User: An arginine on a surface loop marks this site on an alphaproteobacterial hydroxyacylglutathione hydrolase, where a minibinder lies along a target strand.

Target: MADPLSIRAIPILNDNYAWFVHDGPTGAAAMVDPAEDAPLVAAIDAAGGRLDLILLTHHHADHVAAAAALRTRYGARIVGAAADAWRLPALDIAVHDGDTVPLGRAEARVMATPGHTTGEVSYYFPAGPALFCGDTLFSMGCGRLFEGTAADMYASLRRIAALPDETLVCCGHEYTQSNARFALHVDPDNMALRARARQVAILRGEGRPTVPVTLAEERATNPFLRAGDVATLARLRREKDGF

Starting binder: MRLLRSDDDGDWRLERWDDGRRLSLYIRSPSGGWIRIIFWSREAAEAFLARWRARRRRRRRRRRRRRR

This is the structural model for those sequences.
Amino acid sequence: MADPLSIRAIPILNDNYAWFVHDGPTGAAAMVDPAEDAPLVAAIDAAGGRLDLILLTHHHADHVAAAAALRTRYGARIVGAAADAWRLPALDIAVHDGDTVPLGRAEARVMATPGHTTGEVSYYFPAGPALFCGDTLFSMGCGRLFEGTAADMYASLRRIAALPDETLVCCGHEYTQSNARFALHVDPDNMALRARARQVAILRGEGRPTVPVTLAEERATNPFLRAGDVATLARLRREKDGF
Amino acid sequence: MRLLRSDDDGDWRLERWDDGRRLSLYIRSPSGGWIRIIFWSREAAEAFLARWRARRRRRRRRRRRRRR
């Protein structure tokens, strides 16, 4: 019997999320994709002023911009993909697919999830279970293919889809309502999707986060996760880019 | 999601997930948005909320004293 993590979705910038992960029994803490100083400092200090790890999913500025400042303020160690080390902030821990990184009594398991970028990684915490997947998977969407191929994204999403049903999808952006419009356009008779879209509209009308969401719900609603092959995912991605 | 409790002033809300186990606690951030926190037990969520409310009550008392 393991104590669960505490997981916080912290809105930063215009539509980004940084994620604060706290191991209650030990007090160990991680911040995923920190890109704005003041709101994250406030959250860390309210939780006891400790930050052990900074977990970077990829190199885009809106995922890394506060990493160096938070390392300096809290003595945190910056974790990121070895393959991306040349363009990430200076890493303290360079990781590869399949590596584990301890956080107190919990651990992050590193998954290479290329597609949006070639060096993107996701961090899976079995103790949640929770997946911090940056810009690979969104609620009802996936990342634009700036560097990777549709085949890359398809393979990455298949690996994610194999995680337990109850896994919390903790993604990098609040794109859910926009994604829902496209999802309904391509899958209008999906009753689970229609129900989720109504829920999302209520949440966004109140300014509330729509994530995290379960992987089970994403399997039922997300057209990119439901795509049965590379060709289908490629078509959907092209169509959404022009939508 | 099922609403369990909420603040009269709109500063927080506590909801239970459909799985009957997990909870979402929404609290106002200092910058004006919502922070969403996931707990796997009501005991943990209620303990956090009590501490957070206590800190918020102290800040409100300090603001009222400064206005006088």
């Amino acid at each position: 019997m393991a104590d669960p993590l505490s997981i916080r979705a912290i809105p930063i910038l215009n539509d980004n999320y940084a994620w604060f992960v706290h191991d209650g029994p030990t007090g160990a803490a991680a911040m995923v994709d920190p890109a704005e100083d003041a709101p994250l400092v406030a959250a860390i200090d309210a939780a006891g002023g400790r930050l052990d790890l900074i977990l970077l999913t990829h190199h885009h500025a809106d995922h890394v911009a506060a990493a160096a400042a938070l390392r300096t303020r809290y003595g945190a160690r910056i974790v990121g993909a070895a393959a991306d080390a040349w363009r990430l902030p200076a890493l303290d821990i360079a990781v590869h697919d399949g590596d584990t990184v301890p956080l107190g009594r919990a651990e992050a398991r590193v998954m290479a999830t290329p597609g949006h970028t070639t060096g993107e990684v996701s961090y899976y915490f079995p103790a949640g279970p929770a997946l911090f997947c940056g810009d690979t998977l969104f609620s009802m969407g996936c990342g634009r293919l700036f560097e990777g191929t549709a085949a890359d994204m398809y393979a990455s999403l298949r690996r994610i889809a194999a995680l337990p049903d109850e896994t919390l999808v903790c993604c990098g952006h609040e794109y859910t309502q926009s994604n829902a419009r496209f999802a309904l356009h391509v899958d209008p008779d999906n009753m689970a999707l229609r129900a989720r879209a109504r829920q999302v509209a209520i949440l966004r009308g109140e300014g509330r986060p729509t994530v995290p969401v379960t992987l089970a719900e994403e399997r039922a609603t997300n057209p990119f996760l439901r795509a049965g092959d590379v060709a289908t995912l490629a078509r959907l991605r092209r169509e959404k880019d022009g939508f | 999601m099922r609403l369990l409790r909420s603040d009269d002033d709109g500063d927080w809300r506590l909801e239970r997930w459909d799985d009957g186990r997990r909870l979402s606690l929404y609290i106002r951030s200092p910058s004006g948005g919502w922070i969403r926190i996931i707990f796997w037990s009501r005991e943990a969520a209620e303990a956090f909320l009590a501490r957070w409310r206590a800190r918020r009550r102290r800040r409100r008392r300090r603001r009222r004293r400064r206005r006088r």

How should I read the comparisons?

Model: All structures and effects on binding are presumably reasonable guesses from computation, not measurements. Each mutant is compared with the parent sequence, the best design so far. Substituted residues are the binder's, and their contact partners, including that arginine, R208, are the target's.

User: On binder strand 4, I37 touches R8, while I38 pairs backbones with I7 and contacts L168 and P212. Loop residue W40 rests against L5, I7, G128 and L168. How does I37W+I38L+W40Y affect binding?

Model: Predicted binding drops sharply, and no reliable pose emerges. Reshaping both side chains beside target L168 may spoil a hydrophobic fit, though I37W could also contribute.

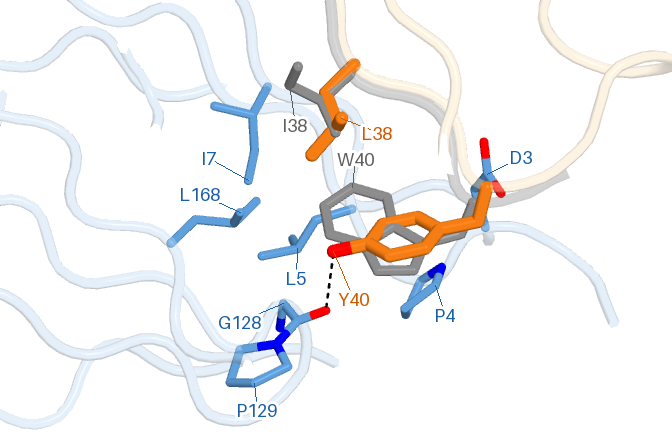
W40Y and I38L near target L5, I7, G128 and L168, with old side chains gray, new ones orange and target residues blue. The close-ups each come from a single predicted structure, whose polar contacts are dashed; the text follows the consensus of the predictions, so the two can differ.

User: P30 grazes A42, and helix residue F48 touches R8. R36 pairs backbones with A9 and contacts P209, V211 and P212. Does P30N+R36S+F48L give the target a stronger partner?

Model: No, a much weaker one in the prediction, with no dependable placement. Serine may support the pairing strand poorly, but its effect is not isolated.

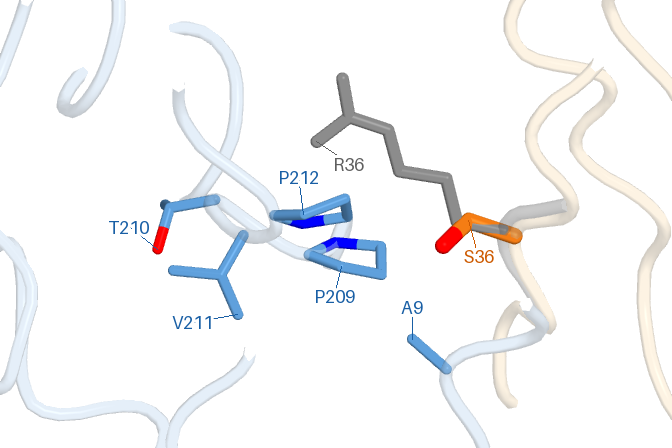
R36S near target A9, P209, V211 and P212.

User: I38 lies against L168 and P212, and F39 brushes S6. Is I38V+F39V worse at binding?

Model: Yes, it is predicted to be worse. V38 keeps the same partners and V39 contacts S6, so the contacts offer no explanation. Smaller side chains may simply bury less surface.

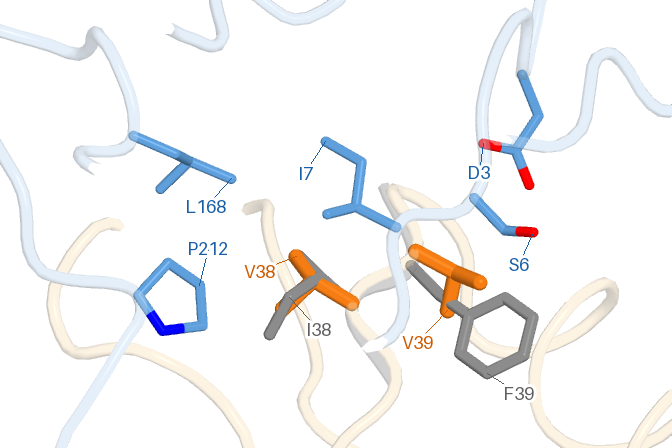
I38V and F39V near target S6, I7, L168 and P212.

User: R13, on strand 2, sits against the like-charged R208, and I35 touches R8. Should I prioritize R13F+I35L?

Model: No, computed binding falls. F13 still meets R208, L35 shifts to I10, and binder Y26 gains a hydrogen bond to R208. However, binder W34 loses its bond to E206 and binder R36 its packing on V211, perhaps outweighing any relief of repulsion.

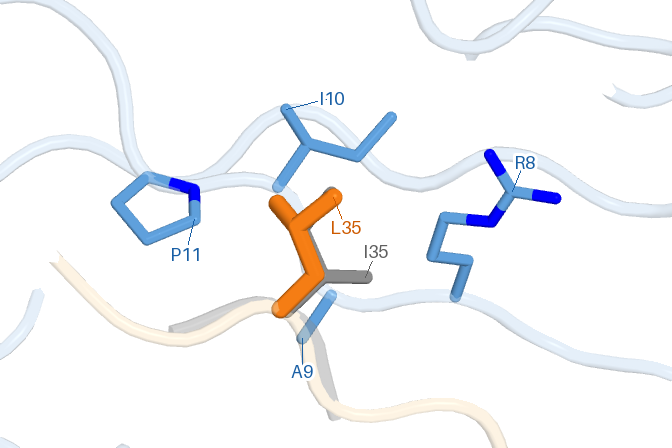
I35L near target R8, A9, I10 and P11.

User: W34 covers G207, R208 and P209 and hydrogen-bonds to the E206 backbone; I37 touches R8. Does W34P+I37K hurt binding?

Model: Yes, predicted binding suffers badly, and the pose is uncertain. Proline can disrupt a strand, and lysine brings positive charge toward target R8; either could be responsible.

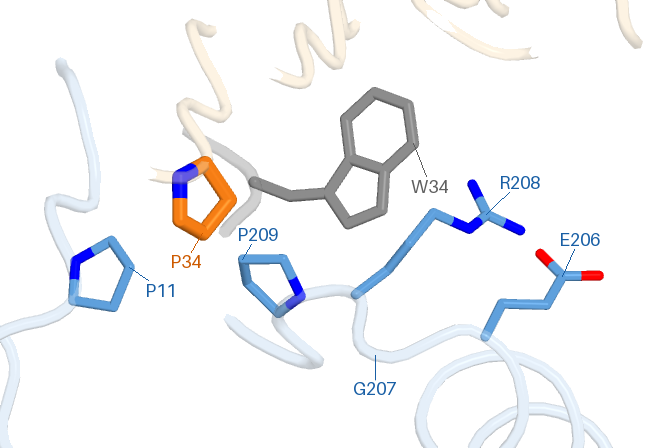
W34P, overlaid on the parent pose, near target E206, G207, R208 and P209.

User: R13 and E15 both meet R208, the latter through a salt bridge, and F48 touches R8. What does R13E+E15P+F48I do?

Model: Modelled binding decreases greatly. E13 takes over the salt bridge, but P15 and I48 make no lasting contact, and binder W17 leaves L168. Proline may distort strand 2 despite the improved charge match.

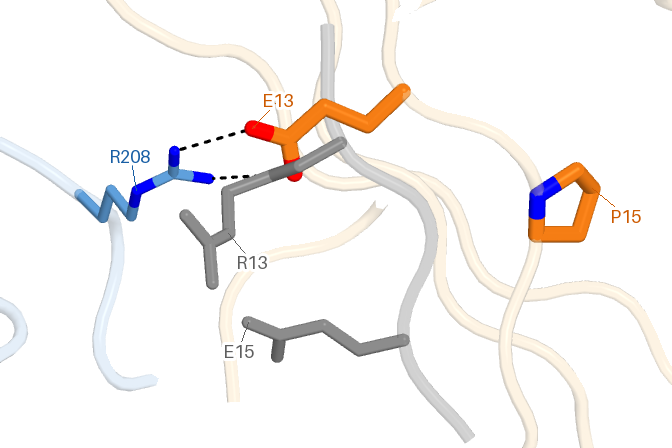
R13E and E15P beside target R208.

User: I35 touches R8, and R36 pairs with A9 while reaching P209, V211 and P212. Does I35A+R36V make a stronger partner?

Model: Yes, a stronger one is predicted, and it becomes the parent sequence. A35 only skims A9 and P11, V36 keeps the A9 pairing and P209 contact, and binder F48 leaves R8. Lost contacts hardly explain a gain, but valine favors strands and may steady the pairing.

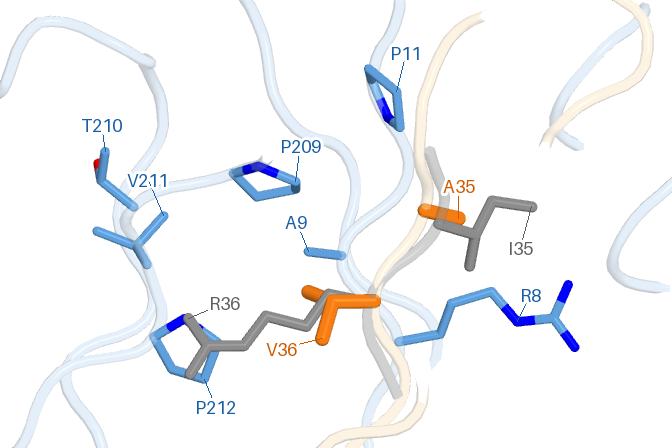
R36V and I35A near target R8, A9, P11 and P209.

User: Loop residue R22 hydrogen-bonds to the E166 backbone, and I38 contacts L168 and P212. Is R22N+I38Q worse?

Model: Yes, far worse in the prediction, without a trustworthy pose. Asparagine may not reach target E166, and polar glutamine probably suits that hydrophobic patch poorly.

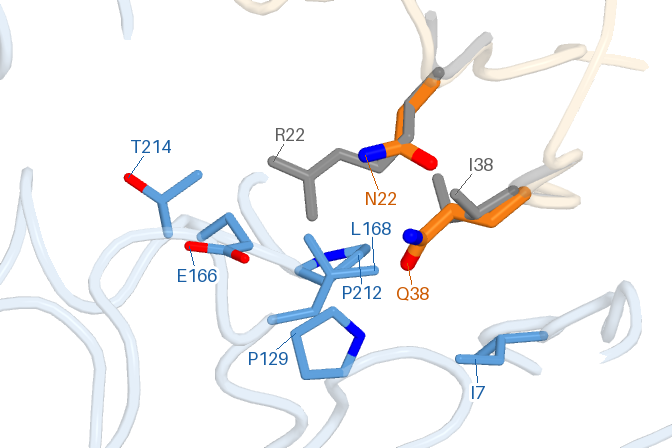
I38Q and R22N, overlaid on the parent pose, near target I7, E166, L168 and P212.

User: S29 has no persistent contact, while W34 spans E206 through P209. Does S29T+W34I deserve priority?

Model: Yes, predicted binding rises, and both substitutions enter the parent sequence. T29 grazes P11, I34 retains R208 and P209 without the E206 bond, and binder F48 returns to R8. Both new residues are beta-branched, which may firm up their strands.

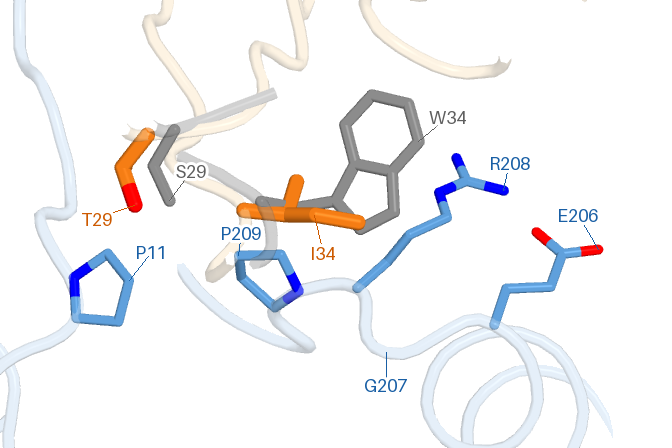
W34I and S29T near target P11, E206, R208 and P209.

User: R13 lies against R208, and I37 against R8. Before I order R13K+I37Y, does it hurt?

Model: Yes, computed binding suffers heavily. K13 gains a salt bridge with E206 but remains near the positive R208. Y37 still touches R8, yet binder I38 loses L168 and binder F48 loses R8, suggesting that the bulky ring displaces its neighbors.

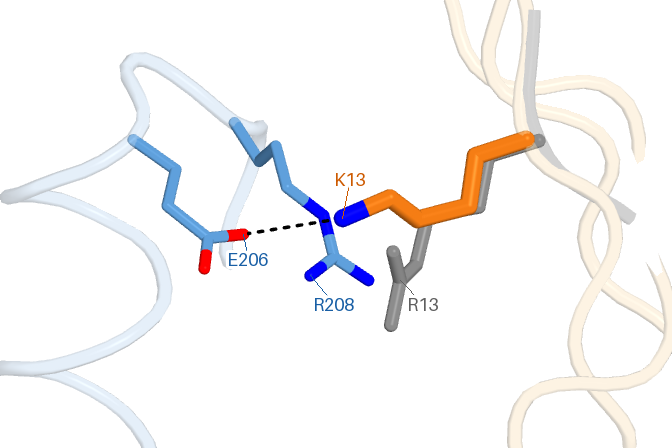
R13K near target E206 and R208.

User: R22 bonds to the E166 backbone, and Y26, on strand 3, rests on R208 and P209. What is the impact of R22T+Y26F?

Model: Predicted binding decreases steeply, leaving no credible pose. Threonine lacks arginine's reach and phenylalanine lacks tyrosine's hydroxyl; either loss might matter.

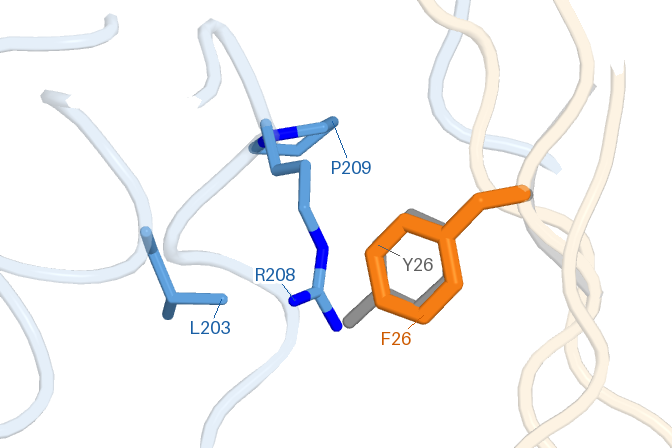
Y26F, overlaid on the parent pose, near target L203, R208 and P209.

User: G33 skims P11, I34 contacts R208 and P209, and F39 touches S6. Is G33F+I34Q+F39N a stronger partner?

Model: No, it is modelled as much weaker. The binder shifts: F33 meets R208, Q34 meets R8 and I10, and N39 bonds to the G128 backbone. Binder A35 replaces V36 in pairing with target A9, so the strand apparently slips into a less favorable register.

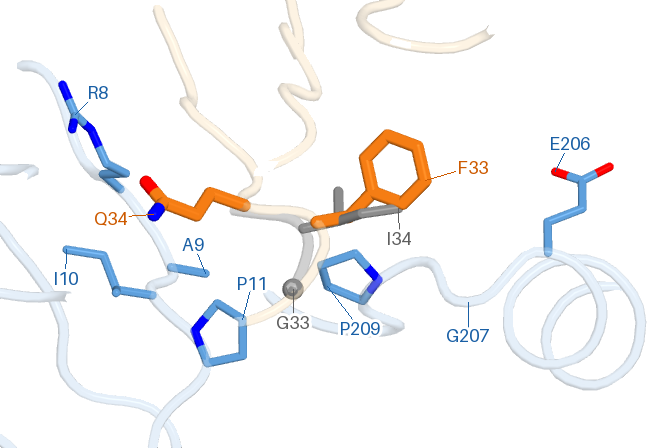
I34Q and G33F near target R8, A9, I10 and P209, with the old binder overlaid on the new pose.

User: R13 and Y26 both touch R208, and Y26 also covers P209. Is R13L+Y26N worse?

Model: Yes, predicted binding is much worse. L13 hardly reaches R208, N26 hydrogen-bonds to it but leaves P209, and binder W40 loses its packing on G128. One polar bond probably cannot replace the ring's broad contact.

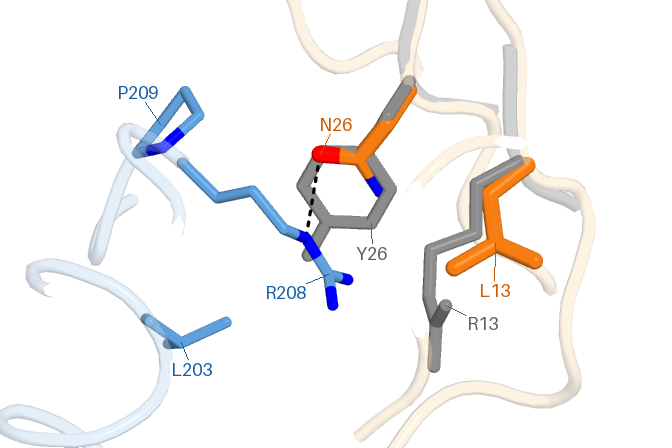
Y26N and R13L near target L203, R208 and P209.

User: R22 bonds to the E166 backbone, and helix residue R55 touches A46. Should I prioritize R22D+R55Q?

Model: No, expected binding plunges, and the placement is unreliable. Aspartate cannot donate arginine's hydrogen bond and may repel target E166. Every replacement at binder position 22 so far is shorter and fares badly, though none comes alone.

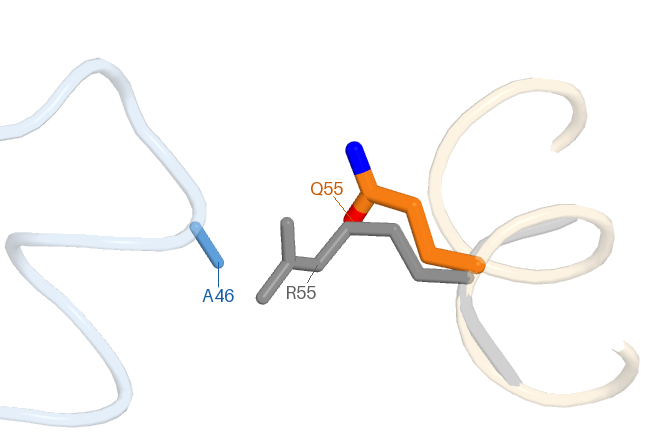
R55Q, overlaid on the parent pose, beside target A46.

User: Y26 sits on R208 and P209, and I38 on L168 and P212. Does Y26W+I38H hurt binding?

Model: Yes, severely in the prediction, with no convincing pose. Tryptophan may crowd the target loop, while histidine puts a polar ring against nonpolar side chains.

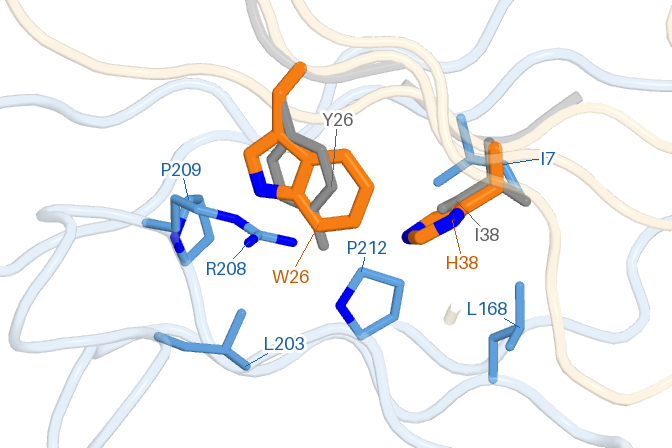
I38H and Y26W near target L168, R208, P209 and P212.

User: G33 grazes P11, F39 touches S6, and F48 touches R8. How does G33V+F39Y+F48I change binding?

Model: Computed binding decreases markedly. V33 contacts P209 while binder I34 loses it, Y39 adds G128 to S6, and I48 makes no stable contact. Valine may displace its neighbor, but the contacts do not single out a cause.

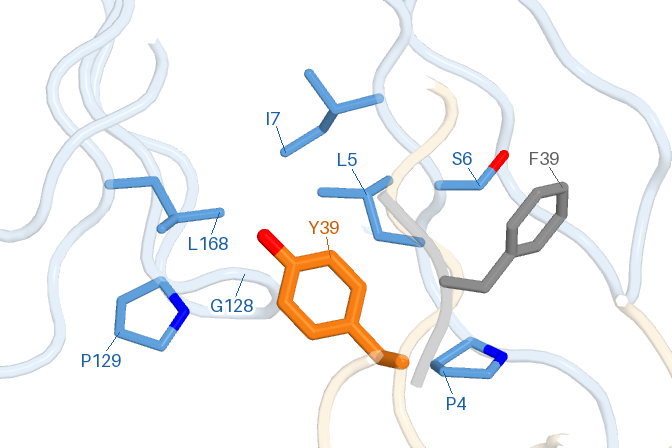
F39Y near target L5, S6, I7 and G128.

User: I27 has no consistent contact, G33 skims P11, and I37 touches R8. Does I27T+G33R+I37T give a stronger partner?

Model: Yes, a stronger one is predicted, so it becomes the parent sequence. Both threonines hydrogen-bond to R8, while R33 lies along P11 and I12 and bonds to the P11 and L13 backbones. Binder W40 regains a bond to G128, though binder I34 leaves R208 and binder F48 leaves R8. The added hydrogen bonds plausibly drive the gain, with credit unresolved among the substitutions.

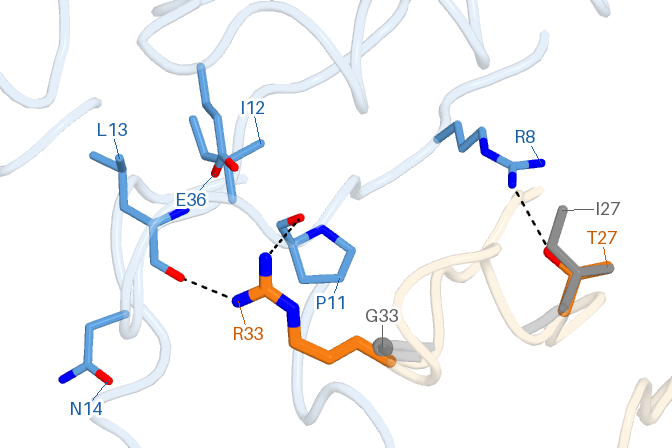
G33R and I27T near target R8, P11, I12 and L13.

User: Which design is best overall?

Model: The one carrying I27T+S29T+G33R+W34I+I35A+R36V+I37T, predicted to bind far better than the start, with a confidently modelled interface.

Final binder: MRLLRSDDDGDWRLERWDDGRRLSLYTRTPSGRIAVTIFWSREAAEAFLARWRARRRRRRRRRRRRRR

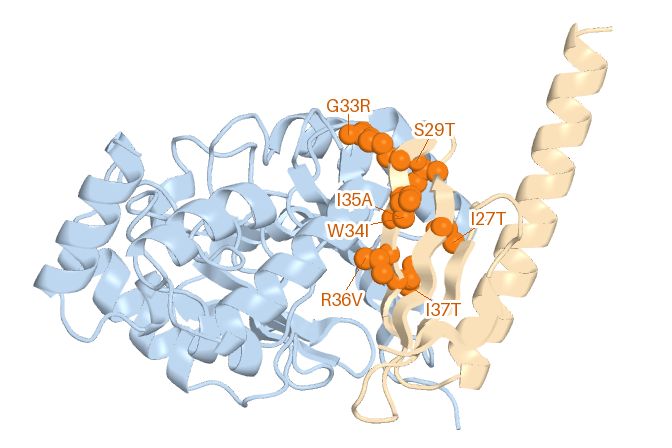
The final complex, with the target pale blue, the binder pale orange and side chains that differ from the start as orange spheres.

User: What does this target want from a binder?

Model: The predictions favor a strand whose V36 and I38 pair backbones with target A9 and I7. Hydrophobic binder residues I38, W40 and W17 surround target L168, while binder Y26, I34 and V36 cover target P209.

Around these, they favor matched polar groups: binder threonines 27 and 37 for target R8, binder E15 for target R208, and long arginines at binder positions 22 and 33 to reach the target backbone at E166 and at P11 and L13.

They disfavor prolines in the binder's strands, bulky rings at position 37, polar or smaller residues at 38, and replacing R22, Y26 or W40. Every mutant combines substitutions, so these preferences for individual positions remain inferences.